Nanobody variants against the sulfurtransferase TusA

The site on TusA from Actinomycetes poses a mixed chemical problem. Its largely helical surface sets methionine, tryptophan and small aliphatic side chains beside aspartate and arginines, so a binder has to cover nonpolar groups without leaving nearby charges unsatisfied. All structures and outcomes here were computed, and the effects, though plausible, have not been checked by experiment.

Target sequence: MTGPDEVTRPAAPTAPAEVLDCRGQRCPLPVIGLARRLPELPVGAVLRVLADDPAAAVDIPAWCRMRGQEFVAAHSEGPGYEVRRTH

Starting nanobody: ELQLVESGGGLVQAGGSLTVSCAASGRSITEFSMGWSRQAPGKERELVAVIFLTRNLFYADTVKGRFTISRDNAKNTLYLQMNSLKPEDTAMYYCAAFPLDGVHTPYWGQGTQVTVSG

Backbone model:
């Protein structure tokens, strides 16, 4: 029995190298923290930003697109936004 | 379709000031997070300043306290006021608009050159 050709799957999510806790901060403070901390991590690393300001759901993904970093997800298992350093 | 045209670049002495503008047409800039990026020859593009859809502001540390991003919704125009200019601020300055949905690619202008001599 021959199955379908092997399909390239997306890489498994990378566990975060660090958690940056910005809960209780209003935007843009979580974005500032992200912008300062992400370059300090290795390329390919994931930073999880915890933020409870509703503006973060808009501002963090926008910042990632403008800075050319990868917005991975807002994870359902906790209050956070995961960003991968791509360069 | 949104079109962005930067203007106001030029030659300025170190310590001087300059305002660059980004005139938008086709759609309202209020639909986007709006920003300025810059690129010097041989260097990577640097995000300089952002007005998010939430109206929050972001500045790169290299320009904080010297540059001010603003917009005039009635004129559909984004501005970057640059004060205390340094030779390292010399770059092509690009206006950008980022749609909320993440599906559409960003809109970019053609850029305006700022040259700081000193």
């Amino acid at each position: 029995m021959t199955g379908p050709d092997e399909v390239t799957r997306p890489a498994a999510p990378t566990a975060p190298a660090e958690v940056l806790d910005c809960r209780g901060q209003r935007c843009p403070l979580p974005v500032i923290g992200l912008a300062r901390r992400l370059p300090e991590l290795p390329v390919g690393a994931v930073l999880r930003v915890l933020a409870d300001d509703p503006a973060a759901a808009v501002d963090i993904p926008a910042w990632c697109r403008m800075r050319g970093q990868e917005f991975v997800a807002a994870h359902s298992e906790g209050p956070g936004y995961e960003v991968r350093r791509t360069h | 379709e949104l079109q962005l045209v930067e203007s106001g670049g030029g030659l300025v002495q170190a310590g001087g000031s300059l305002t660059v503008s980004c005139a938008a047409s086709g759609r309202s800039i209020t639909e986007f997070s709006m920003g300025w990026s810059r690129q010097a020859p041989g260097k990577e593009r640097e995000l300089v300043a952002v007005i998010f859809l939430t109206r929050n502001l972001f500045y790169a540390d290299t320009v904080k306290g010297r540059f001010t991003i603003s917009r005039d919704n009635a004129k559909n125009t984004l501005y970057l006021q640059m004060n205390s200019l340094k030779p390292e601020d010399t770059a092509m300055y690009y206006c950008a608009a980022f749609p909320l949905d993440g599906v559409h690619t960003p809109y970019w202008g053609q850029g305006t050159q700022v040259t700081v001599s000193g």

Numbering runs sequentially along each chain, not by an antibody scheme. Each design was compared with the baseline, the best variant up to that point.

The first swap, H104E, replaced a CDR3 histidine whose backbone hydrogen-bonded to target R65. Predicted affinity was much higher, and this became the baseline. The glutamate kept the backbone bond, and binder P106 now lay against R65. A negative charge near the arginine probably helped, although no salt bridge appeared.

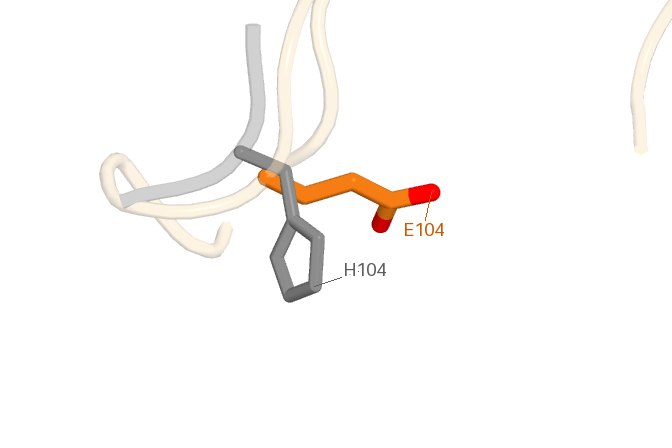
H104E is shown with the old side chain gray and the new one orange; target residues, blue in the close-ups, are too distant to be drawn here. The close-ups each come from a single predicted structure, whose polar contacts are dashed; a bond that most other predictions lack is treated as absent in the text.

N56R changed a CDR2 asparagine that touched target C27 and hydrogen-bonded to D59. Computed binding went down sharply. The arginine reached target A55, the backbone of C27 and, through a salt bridge, D53, but lost the D59 bond. The new contacts apparently could not replace the asparagine's fit.

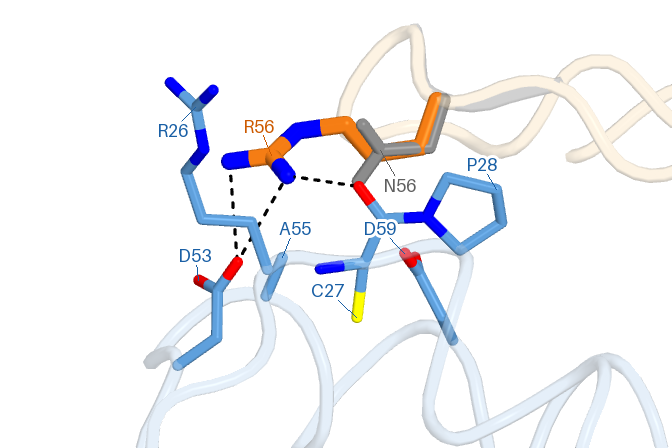
N56R is shown with target C27, D53, A55 and D59.

S33V altered a CDR1 serine that only grazed target A62 and M66. The swap was predicted to weaken binding greatly, and no reliable bound structure emerged. There may be too little room here for a branched, nonpolar side chain.

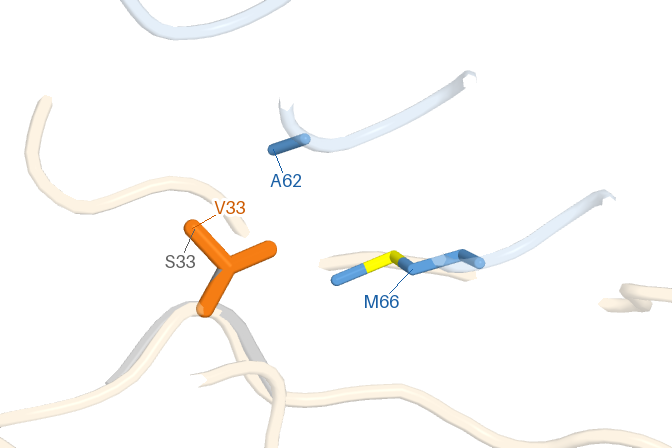
S33V is laid onto the baseline pose beside target A62 and M66.

N56S shortened the binder asparagine that met target C27 and D59. Predicted affinity decreased steeply. Serine still bonded to D59 and touched both C27 and P28, so the contacts do not explain the loss.

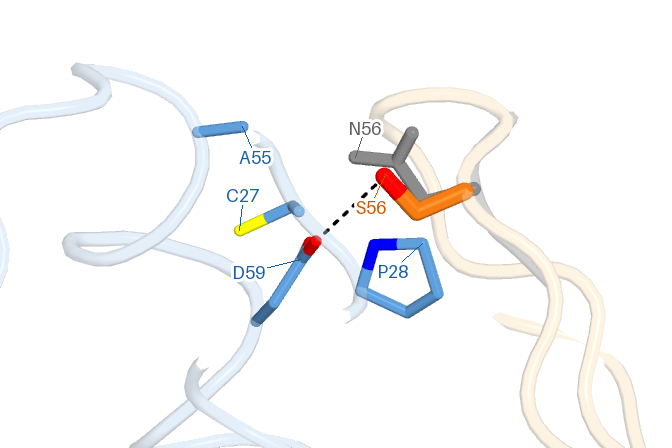
N56S is shown with target C27, P28, A55 and D59.

V50F enlarged a CDR2 valine resting against target M66. Predicted affinity was far lower, and the binder could not be placed with confidence. The ring probably crowded the methionine.

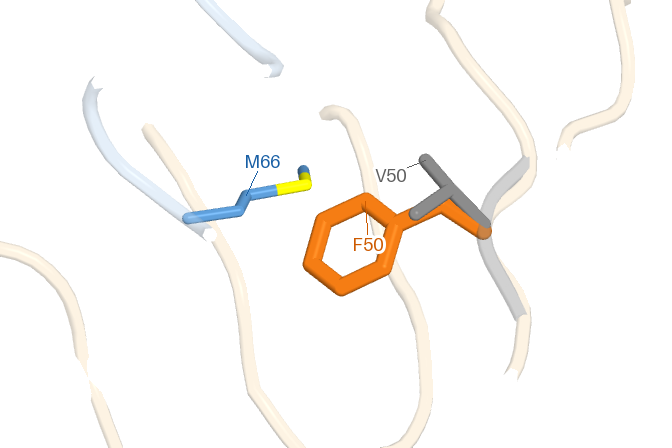
V50F is laid onto the baseline pose beside target M66.

F52N removed a CDR2 ring that lay across target D59, A62 and W63. Computed binding fell a long way, leaving no dependable pose. A small polar amide presumably could not supply the same broad nonpolar contact.

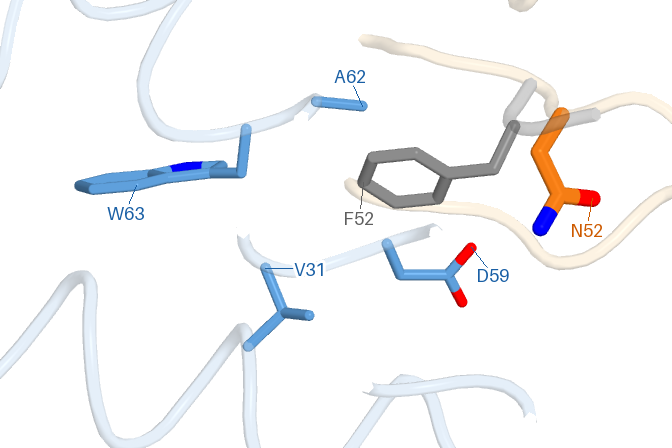
F52N is overlaid on the baseline pose with target V31, D59, A62 and W63.

T54R replaced a CDR2 threonine that sat against target A55, V58 and D59 and hydrogen-bonded to the aspartate. Predicted affinity dropped greatly, and the bound arrangement was uncertain. Arginine complements aspartate in charge, but was probably too long for a space that suited a short hydroxyl side chain.

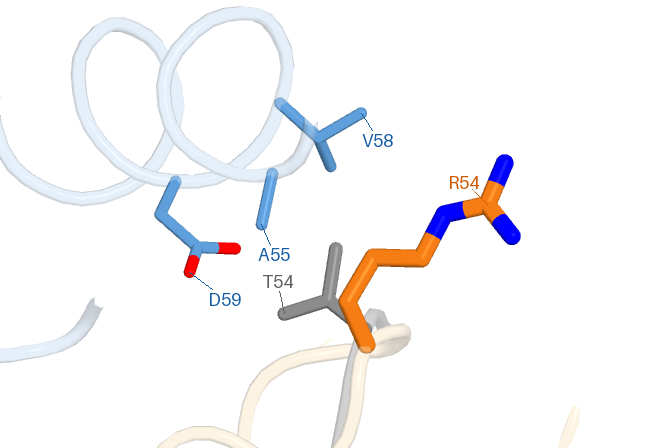
T54R is overlaid on the baseline pose with target A55, V58 and D59.

E104W exchanged the binder glutamate whose backbone bonded to target R65. This design was predicted to weaken binding. Tryptophan kept the bond and leaned on R65, while binder L47 and F98 gained contacts with target W63 and A62, respectively. The added packing seemingly mattered less than the negative charge, consistent with glutamate also outranking histidine.

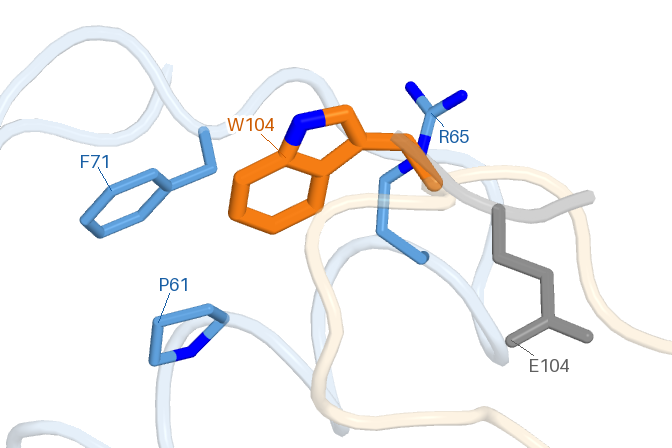
E104W is shown with target P61, R65 and F71, the old binder laid onto the new pose.

F52Y added a hydroxyl to the binder ring covering target D59, A62 and W63. Predicted affinity was much lower, with no trustworthy pose. The tip of the ring may lack either room or a hydrogen-bond partner for a hydroxyl.

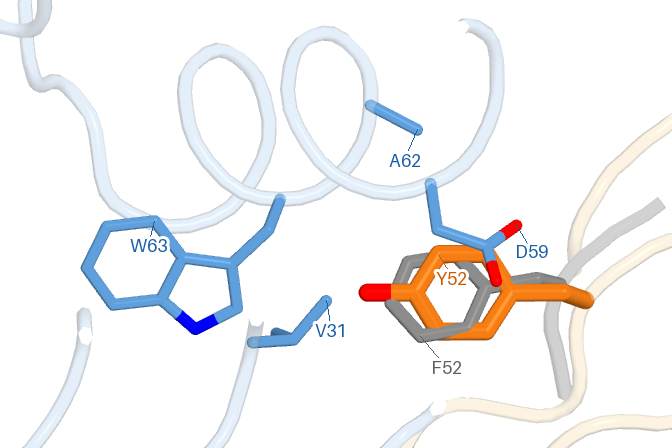
F52Y is laid onto the baseline pose with target V31, D59, A62 and W63.

F52V put a small aliphatic group in place of the same ring over target D59, A62 and W63. Computed binding went down heavily, and the complex was again uncertain. Hydrophobicity alone appeared insufficient, suggesting that phenylalanine's size and flat shape also mattered.

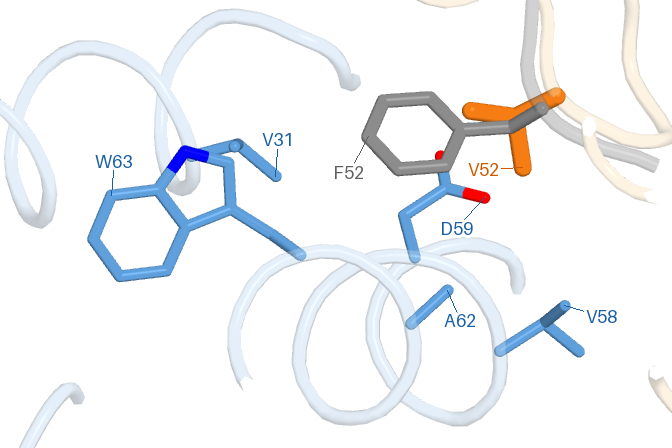
F52V is laid onto the baseline pose with target V58, D59, A62 and W63.

N56F placed a ring where the binder asparagine touched target C27 and bonded to D59. Predicted affinity decreased sharply, and no convincing pose remained. Phenylalanine's side chain cannot make that bond, but serine made it and also fared poorly, so the amide's particular reach and shape probably counted.

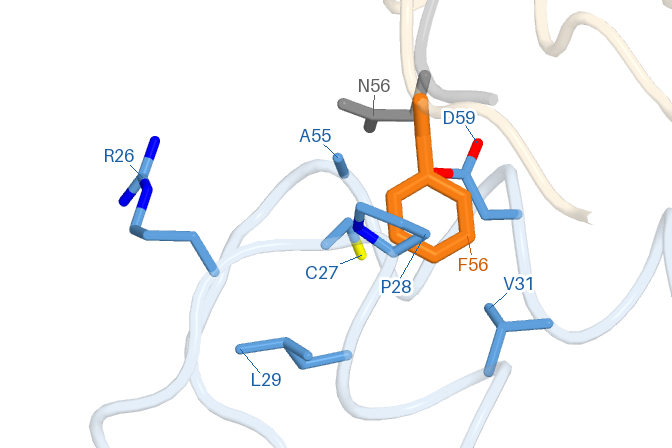
N56F is overlaid on the baseline pose with target C27, P28, A55 and D59.

P99T changed a CDR3 proline in marginal contact with target R65. Computed binding went down. The backbones of binder T99 and L100 now bonded to R65, but the E104 bond and P106 contact were lost. Removing the proline may have let the loop settle less favorably around the arginine.

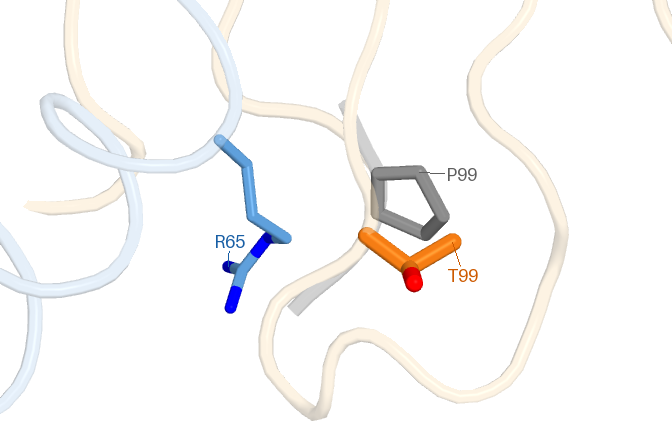
P99T is shown with target R65.

G102P replaced a CDR3 glycine that just brushed target R65. The swap was predicted to strengthen binding and joined H104E in the baseline. Proline's contact was equally slight, so direct interactions do not account for the gain. It may have stiffened the loop in a shape suited to binding.

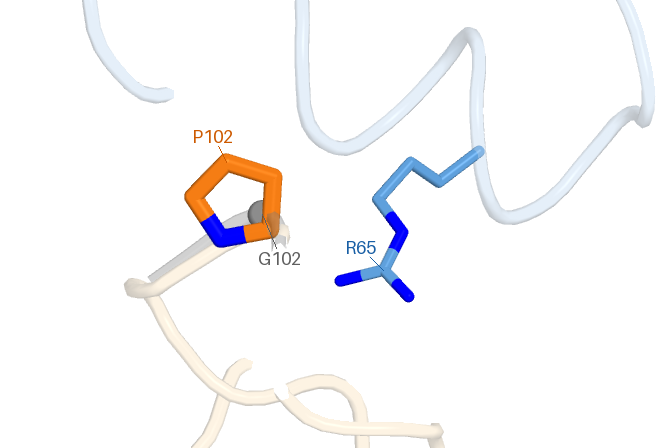
G102P is shown with target R65.

T105P altered a CDR3 threonine that also scarcely reached target R65. Predicted affinity was essentially unchanged, and the swap was not kept. The contact stayed marginal, suggesting that neither side chain contributed much.

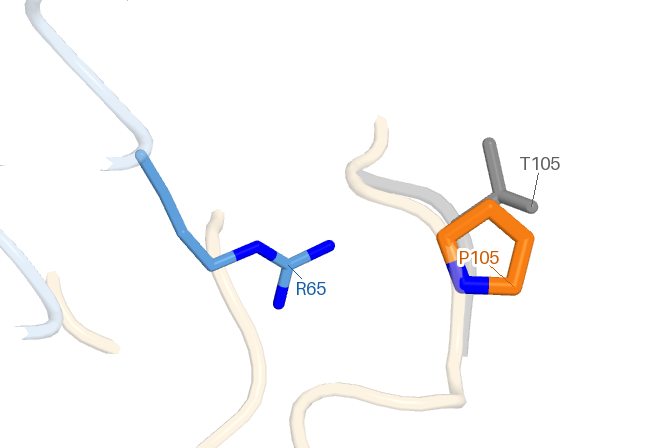
T105P is shown with target R65.

F98V shrank a CDR3 phenylalanine lying against target R65 and M66. Predicted affinity increased, and the swap entered the baseline. Valine kept both contacts and added target A62. In the binder framework, E44 formed a salt bridge with target R67, the R45 backbone bonded to that same arginine, and L47 reached target W63. The smaller residue probably let the framework sit closer.

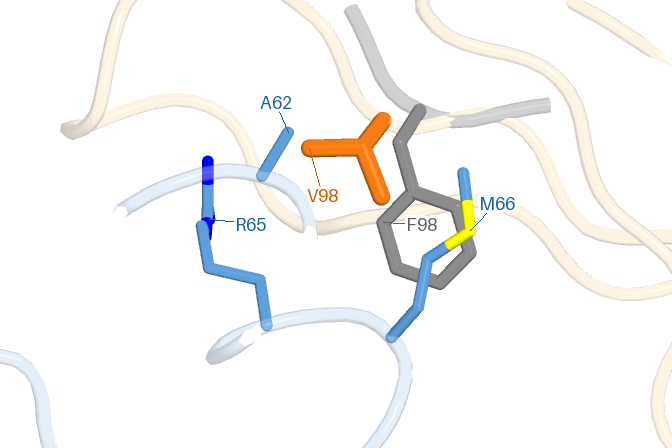
F98V is shown with target A62, R65 and M66.

S33G removed the side chain of the binder serine at the edge of target A62 and M66. Computed binding went down steeply, with no reliable pose. Such light contacts do not explain why both glycine and valine fared badly. Serine may support the local structure through its small size and hydroxyl.

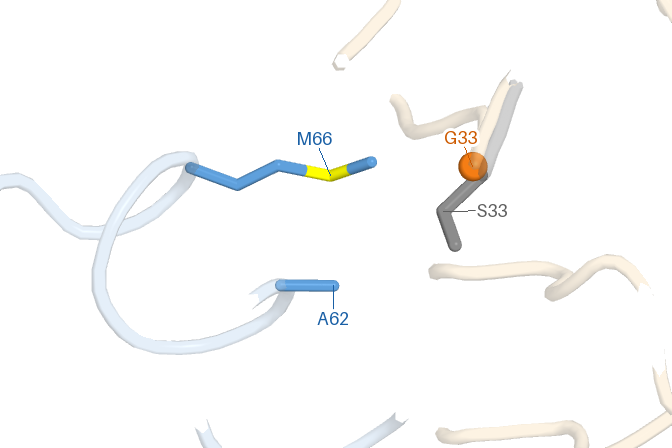
S33G is laid onto the baseline pose beside target A62 and M66.

The best design overall was F98V+G102P+H104E, with predicted affinity far higher than that of the start. In its modelled complex, binder L100 also touched target V58, and the backbones of D101, P102 and E104 bonded to target R65.

Final nanobody: ELQLVESGGGLVQAGGSLTVSCAASGRSITEFSMGWSRQAPGKERELVAVIFLTRNLFYADTVKGRFTISRDNAKNTLYLQMNSLKPEDTAMYYCAAVPLDPVETPYWGQGTQVTVSG

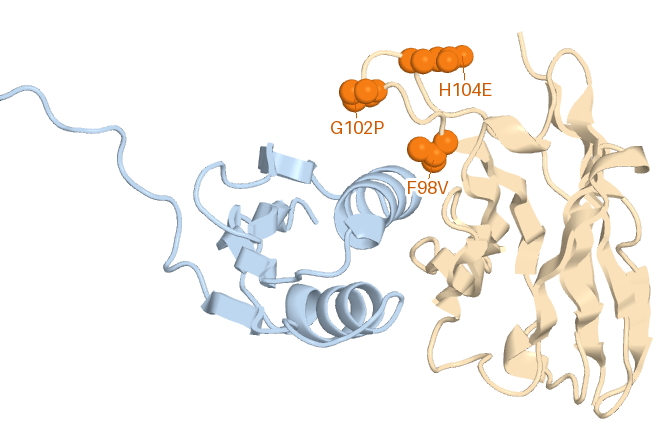
The final complex is shown with the target pale blue, the binder pale orange and the side chains that differ from the start as orange spheres.

For this target, the predictions favored a closely fitted CDR2: compact, nonpolar V50 on target M66, the plain phenyl ring of F52 over A62 and W63, and short, polar T54 and N56 bonding to D59. Binder F58 covered target V31, I32, A35 and W63, while framework E44 and D61 paired with target R67 and R36, though these positions were not varied. In CDR3, the predictions favored a small hydrophobic residue at 98, prolines at 99 and 102, and an acidic residue at 104, with the loop's backbone holding target R65. They disfavored extra bulk at binder positions 50 and 54, tryptophan at 104, and every replacement tried for S33, F52 and N56, even the conservative ones.